Side-chain substitutions in a minibinder against a bacterial HPt domain

A lone tyrosine stands out in the binding site of the target, a bacterial HPt domain-containing protein. To one side lie hydrophobic residues edged with acidic ones, and to the other a histidine and several lysines. The binder is an 87-residue miniprotein. All structures and outcomes here come from computation, and none from experiment.

Target: MSEGNELIDMEEILEIMDNDLELINECFQDFMNEYPQMLKNIQNAILSGDAKGLDSHAHKLKGSLRYLAASKTADIASKLEYKGKTGELEGTESILETLSESCEKLKVFMNAYKS

Starting binder: MSEEERRRERRRRRRRGFEFLMGLSSDDDDELTEEDEREFFRIFNALLDAIEEDPEISLEDFVERNVKGNPKLKKILLEAVEEVFGQ

Predicted starting complex, target first:
């Protein structure tokens, strides 16, 4: 079983970041510091019915997750992004809960990754 | 320029290129597939190596040589080069 398949594909992130371990550390730290506010922005957009805000905030989080080679989590953010694009906000709170749980798992992984 | 300053500048440029790619609109014709995003990163990293070895290299020619049959990826790479290097 591949650990990278569920969280971060470490072979892929090393390719993306050209084996620059300092950059990986910076990006992990930035993500851990920023994702709670990104999730709050998404939640606020959902609660206020702001489809364009949902699209924009989910897109930004998705981009960060792709950059970290966290494709499973990025796919969850992509579902919210699509909901924002279509204006169909039904079910978005459940998707956000799943996304939040996945981000928490990433944080645990990133903290454990430190050598 | 010290070696530490060179490493910091290289890291800054790499990050700027990643931020450019991730800032593209999801509704825009400029958005890449996940596979093309990985190819973007591979080529952009190779470009950073190339300019360190030959500061007079044509970055446009480098992109042309390294992108085959993917005009969208080529356009986005050229735009990223202009954003990061100001050329």
């Amino acid at each position: 079983m591949s650990e990278g398949n569920e969280l971060i594909d470490m072979e892929e992130i090393l390719e993306i970041m050209d084996n620059d371990l300092e950059l990986i550390n910076e990006c992990f730290q930035d993500f851990m510091n920023e994702y709670p506010q990104m999730l709050k922005n998404i939640q606020n957009a959902i609660l206020s019915g702001d489809a364009k805000g949902l699209d924009s905030h989910a897109h930004k989080l998705k981009g960060s997750l792709r950059y970290l080679a966290a494709s499973k989590t990025a796919d969850i953010a992509s579902k919210l992004e699509y909901k924002g694009k279509t204006g169909e906000l039904e079910g978005t709170e459940s998707i956000l809960e799943t996304l939040s749980e996945s981000c928490e798992k990433l944080k645990v992984f990133m903290n454990a990754y430190k050598s | 320029m010290s070696e530490e300053e060179r490493r910091r500048e290289r890291r800054r440029r790499r990050r700027r290129g990643f931020e450019f790619l991730m800032g593209l609109s999801s509704d825009d014709d400029d958005e890449l597939t996940e596979e093309d995003e990985r190819e973007f990163f591979r080529i952009f990293n190779a470009l950073l190596d190339a300019i360190e070895e030959d500061p007079e290299i044509s970055l446009e020619d480098f992109v042309e040589r390294n992108v085959k049959g993917n005009p969208k990826l080529k356009k986005i790479l050229l735009e990223a080069v202009e954003e990061v290097f100001g050329q």

Substitutions are always in the binder. Each mutant is compared with the parent sequence, the best design up to that point.

(1) R11E, R14N and E31D alter three charged residues. R11 pairs with target E22 and E26, R14 with target D18 and D20, and loop residue E31 with target K62. The calculation disfavors this mutant. No reliable pose emerges, plausibly because two positive charges facing an acidic surface are lost and a negative one is added.

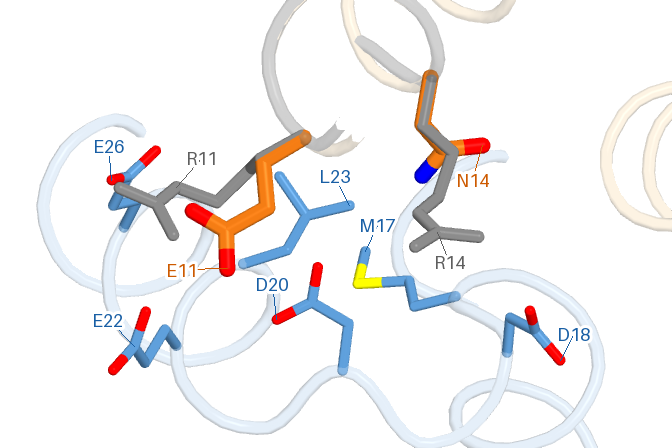
R11E and R14N laid onto the parent's pose near target D18, D20, E22 and E26, with old side chains gray, new ones orange and target residues blue. Only one of the repeated predictions is pictured each time, with dashes for its possible hydrogen bonds; some don't hold up in repeat predictions, and the text doesn't count them.

(2) R15K changes a first-helix residue that touches target L23, E26 and D30, while F41Y changes a second-helix ring resting on target I16. Predicted binding is improved, and both enter the parent sequence. K15 keeps the salt bridge to target D30, and Y41 reaches target Y67 as well as I16. The wider ring contact may explain the gain, though neither substitution is tested alone.

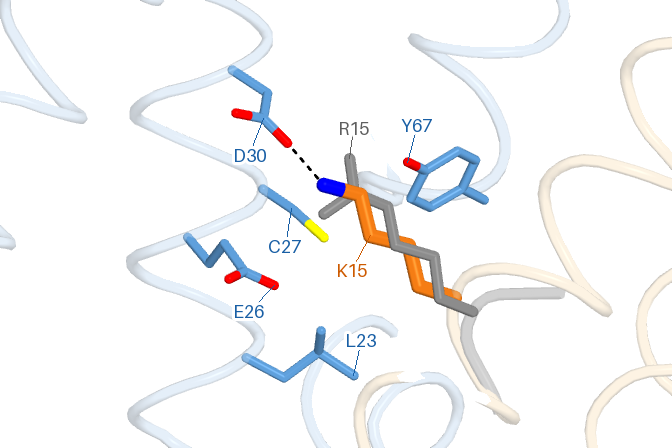
R15K beside target L23, E26, C27 and D30.

(3) F18V shrinks a first-helix ring lying against target I16 and M17. S26D replaces a loop serine that touches target H59 and hydrogen-bonds to K85. The pair is predicted to impair binding. The model finds no dependable pose, so valine's poor fit to helices and a new charge near target D55 are only possible causes.

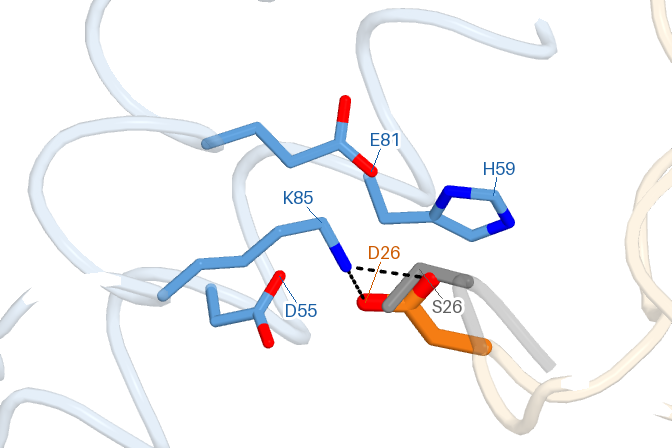
S26D among target D55, H59, E81 and K85.

(4) K15N, M22W and Y41L replace, respectively, the partner of target D30, a methionine on target G63 and Y67, and the ring on target I16 and Y67. By the model, this mutant is far less likely to bind. Its placement is uncertain, and the lost charge, added bulk or missing ring could each be responsible.

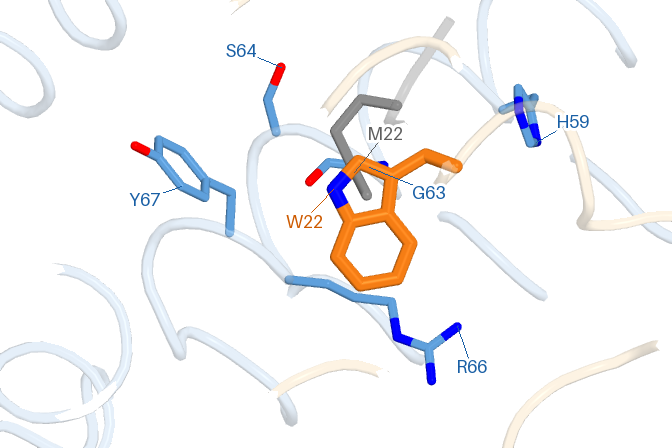
M22W near target H59, G63, S64 and Y67.

(5) K15Y, S26Y and E37Y put tyrosines where the binder meets target D30, H59 and K85, and R66, respectively. Predicted binding is greatly reduced. No trustworthy complex results, perhaps because neutral rings cannot replace the salt bridges of K15 and E37.

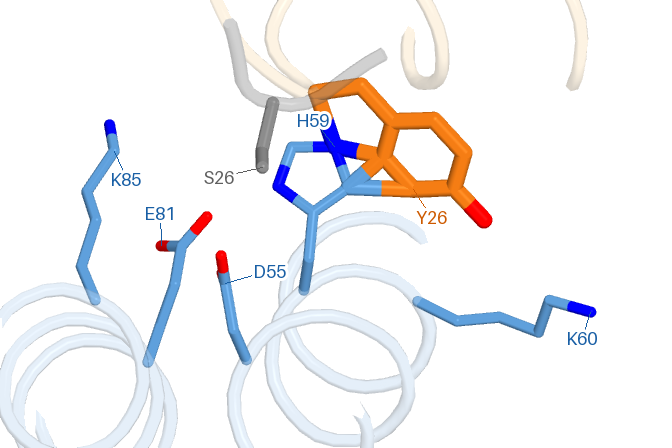
S26Y near target D55, H59 and K85.

(6) R11E reverses a charge now paired with target D20 and E22, and E34D shortens a second-helix residue bridging to target R66. The combination is strongly disfavored by the calculation. Again the pose is unresolved. Both mutants carrying E11 fare poorly, which suggests repulsion from the target's acidic patch, although each has other changes.

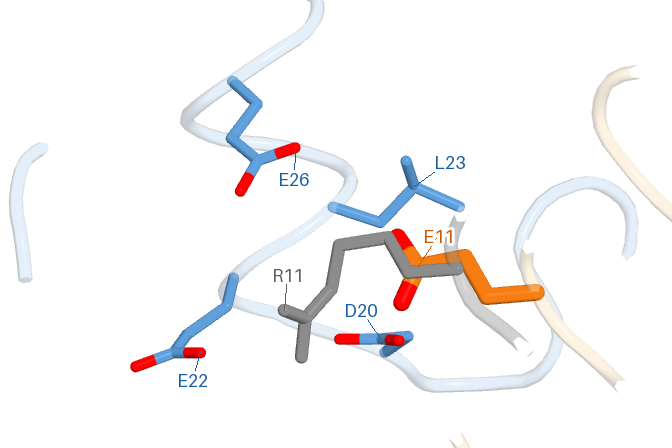
R11E facing target D20, E22, L23 and E26.

(7) R14H replaces a first-helix arginine that lies on target M17 and L23 and forms salt bridges with D18 and D20. It is predicted to improve binding greatly and joins the parent sequence. H14 gives up those bridges but hydrogen-bonds to target Y67 and the backbone of I16, while packing against M17, L23 and Y67. A compact ring that can both donate and accept hydrogen bonds seems to suit this partly hydrophobic spot better than a long, charged chain. Nearby, binder F18 leaves target I16 and M17 and gains S64.

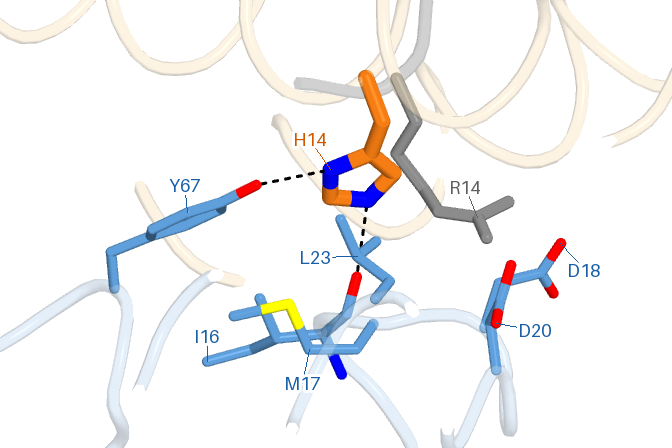
R14H among target I16, M17, D18, D20, L23 and Y67.

(8) S25P alters a loop residue with no lasting target contact. Predicted binding is essentially unchanged, and the parent stays. Proline makes no steady contact either, and the loop apparently tolerates its rigidity.

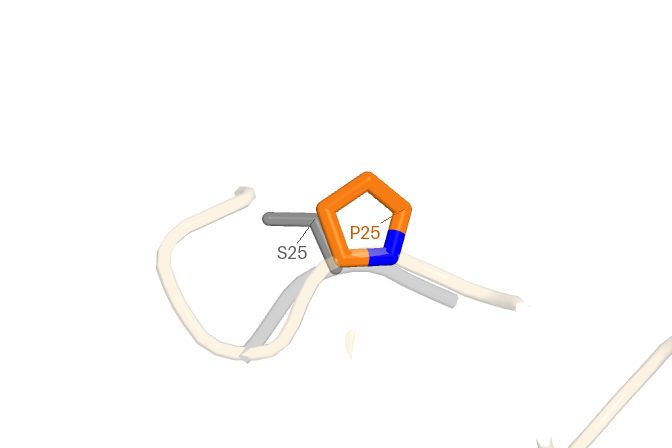
S25P, with no target residue close enough to be drawn.

(9) Y41I removes the ring that spans target I16 and Y67. This substitution is predicted to be very harmful. I41 touches only I16, and binder K15 loses contacts it had acquired with target L23 and E26. Hydrophobicity alone appears insufficient here, probably because isoleucine cannot reach the target's tyrosine.

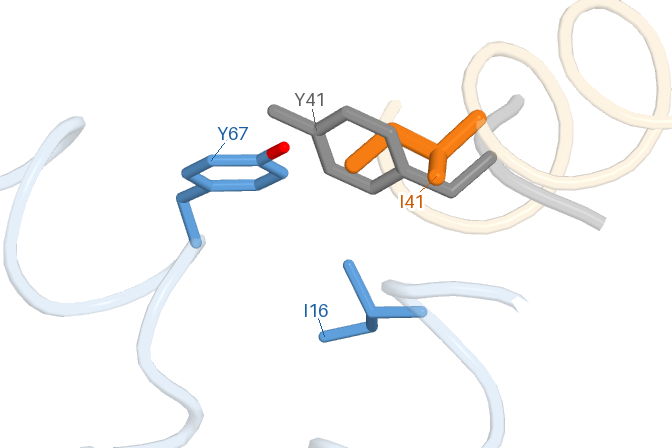
Y41I beside target I16 and Y67.

(10) F18A trims the ring now on target S64 and Y67. E34K reverses a charge that lies against target R66, hydrogen-bonds to S71 and sits near D75. Together they are predicted to be harmless but no better, so neither is kept. A18 still touches target Y67, K34 retains the bond to S71, and binder M22 gains target S64 and Y67. The neighboring methionine may compensate for the missing ring.

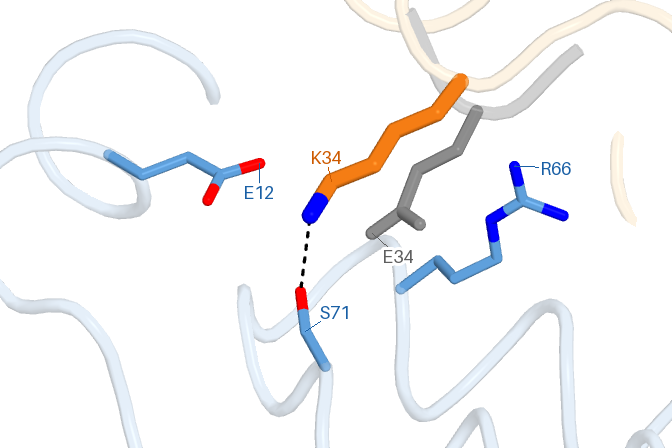
E34K near target E12, R66 and S71.

(11) H14L replaces the histidine bonded to target I16 and Y67, and S26R replaces the serine now bonded to target D55 and K85. The model rates this mutant less likely to bind. L14 touches only target L23, and R26 only H59. Hydrogen bonds disappear at both positions, so either loss could account for the decline.

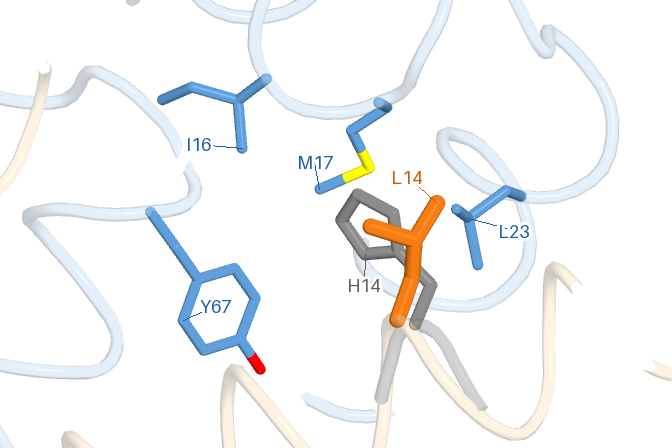
H14L among target I16, M17, L23 and Y67.

(12) F18V, this time alone, replaces the ring on target S64 and Y67. Predicted binding is sharply reduced. V18 retains target Y67, while binder R11 loses its contact with target D20 and its bridge to E26. Smaller size is an unlikely explanation, since alanine was tolerated alongside E34K. Valine's branching next to the backbone may instead disturb the helix or its seating.

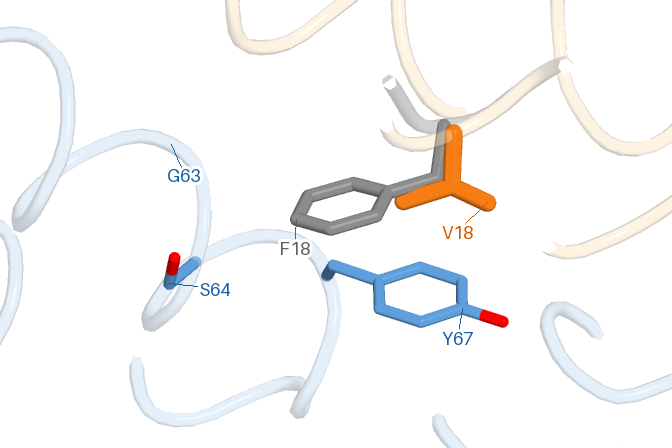
F18V near target G63, S64 and Y67.

(13) Y41W enlarges the ring on target I16 and Y67. The calculation has no clear preference, and tyrosine remains. W41 preserves both contacts, consistent with a position that needs aromatic reach and has some room to spare.

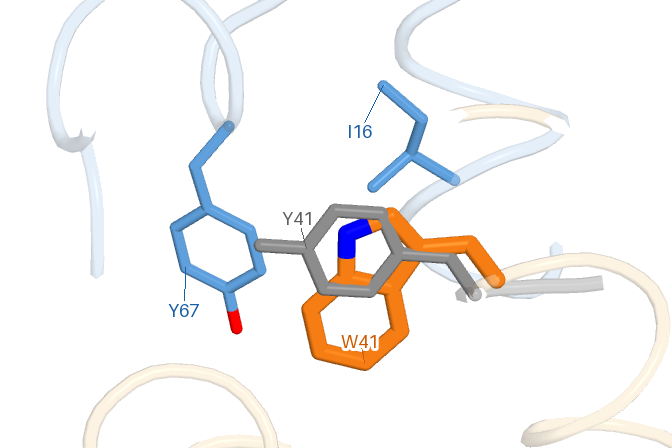
Y41W against target I16 and Y67.

(14) R11M removes the charge paired with target E22 and E26. It comes with S25P, at the loop position lacking contacts, and E34K, next to target R66 and S71. Predicted binding is about the same, leaving the parent in place. The pose shifts: M11 lies on target L23 and E26, K34 pairs with target E12, and P25 remains free. Binder R7 forms bridges to target D20 and E22, possibly offsetting those lost by binder residues 10, 11 and 15.

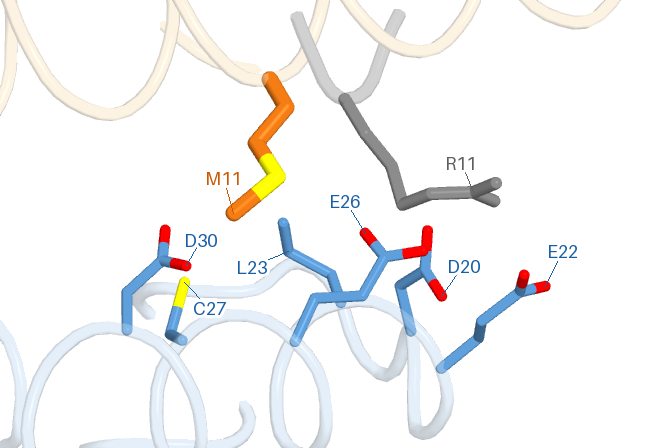
R11M near target D20, E22, L23 and E26.

(15) F18Y adds a hydroxyl to the ring on target S64 and Y67, while Y41F removes one from the ring on target I16 and Y67. The exchange is disfavored by the calculation. Both rings keep their partners, and Y18 even gains a hydrogen bond to target S64, so the contacts do not explain the result.

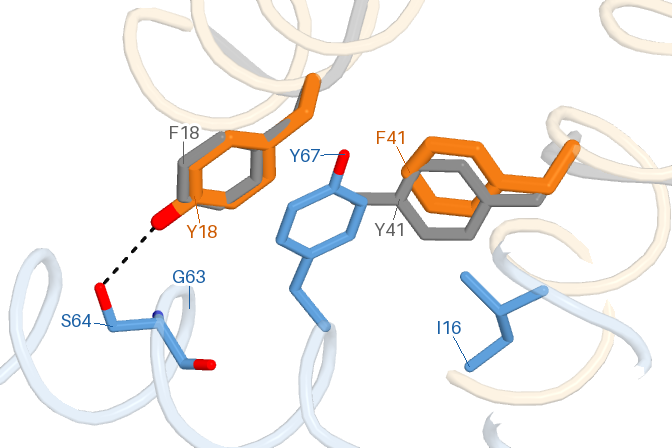
F18Y and Y41F around target I16, S64 and Y67.

(16) F18A again trims the ring on target S64 and Y67. M22I changes a first-helix residue resting on target G63, and D27S neutralizes a loop residue that only grazes target K85. The three are predicted to be helpful and pass into the parent sequence. A18 keeps target Y67, and S27 stays marginal. I22 packs against target K60 and G63, and its backbone hydrogen-bonds to H59. A closer fit over the glycine, which has no side chain, is a plausible reason, but no substitution can be credited separately.

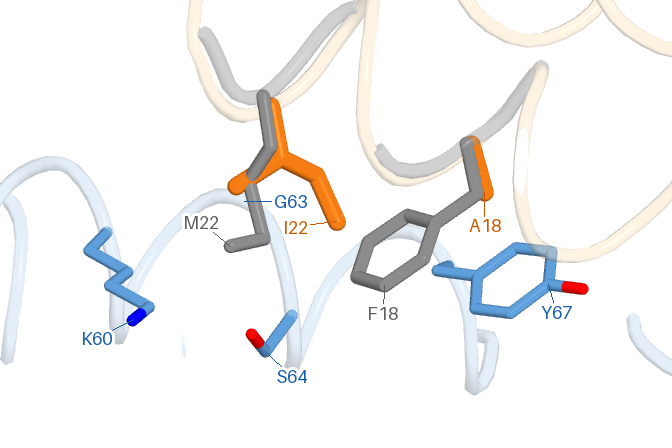
M22I and F18A against target K60, G63, S64 and Y67.

(17) E64R reverses a charge in the third helix, where the glutamate has no steady target contact. It is predicted to be neutral and is not retained. The arginine also finds no partner, as expected away from the interface.

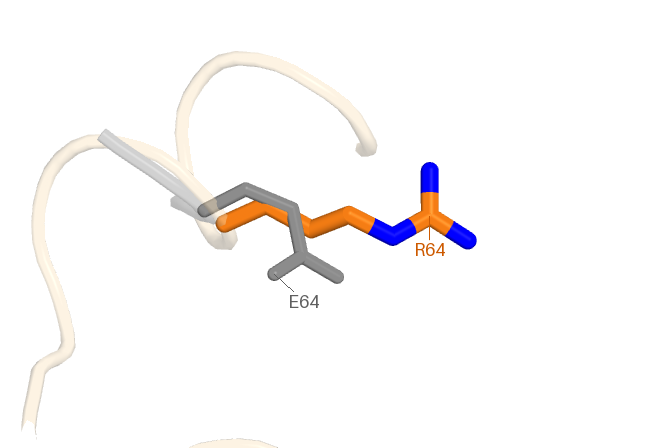
E64R, with no target residue near enough to be shown.

(18) D28S removes a loop salt bridge to target K85, and Y41I removes the ring on target I16 and Y67. N45R replaces a second-helix asparagine bonded to the backbone of target E15 and I16. This set is predicted to impair binding. S28 has no steady partner, I41 again misses target Y67, and R45 gains a bridge to target D18 but loses the bond to I16. Y41I is a likely contributor, given its effect alone.

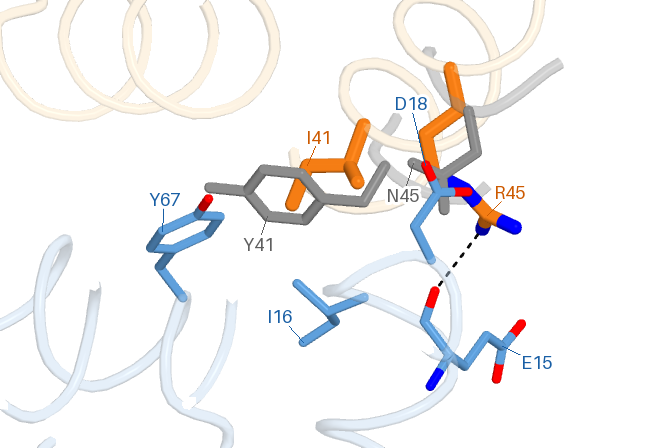
N45R and Y41I near target E15, I16, D18 and Y67.

(19) R11M replaces the arginine that lies across target L23 and bridges to E22 and E26, while E60R alters a third-helix residue without target contacts. Predicted binding is effectively unchanged, and neither is adopted. M11 still packs against all three target residues, and R60 makes no lasting contact. The long side chain at binder position 11 may matter more than its positive charge.

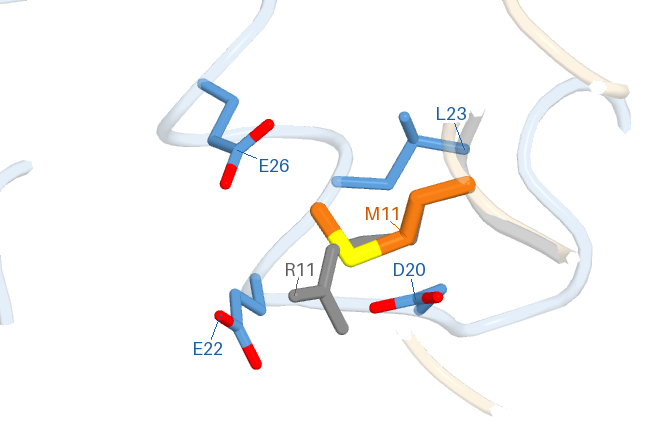
R11M beside target D20, E22, L23 and E26.

The best design is mutant 16, which carries R14H, R15K, F18A, M22I, D27S and F41Y. Its interface is modelled with confidence, and its predicted binding is far better than that of the starting binder.

Final binder: MSEEERRRERRRRHKRGAEFLIGLSSSDDDELTEEDEREFYRIFNALLDAIEEDPEISLEDFVERNVKGNPKLKKILLEAVEEVFGQ

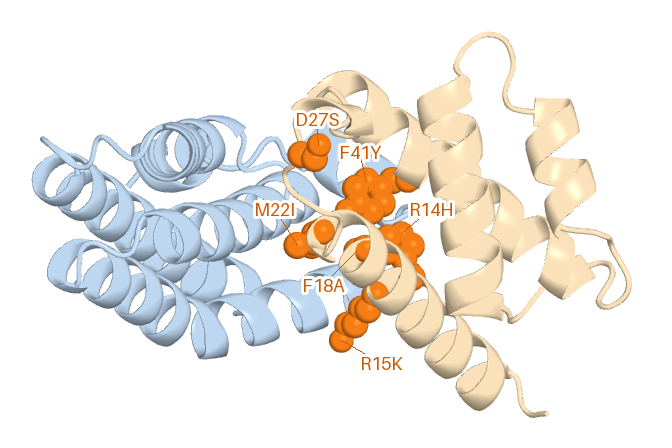
The whole final complex, with the target pale blue, the binder pale orange and side chains that differ from the start as orange spheres.

The predictions favor a binder built around target I16 and Y67. The clearest preferences are histidine at binder position 14, hydrogen-bonding to both, and tyrosine or tryptophan at 41, packing against both. Alanine at 18 with isoleucine at 22 suits the target surface from K60 to Y67, although the evidence comes from a combined mutant.

Around this center, the favored design places long side chains over target L23 and its acidic neighbors: arginine or methionine at binder position 11, and lysine at 15. It also retains binder S26 bonded to target D55 and K85, binder E37 paired with target R66, and binder N45 on the target backbone, though these are changed only in combinations. Binder positions 25, 34, 60 and 64 appear permissive. The calculations argue most clearly against valine at 18 and isoleucine at 41, and more tentatively against glutamate at 11, leucine at 14 or 41, and bulky or charged residues at 26.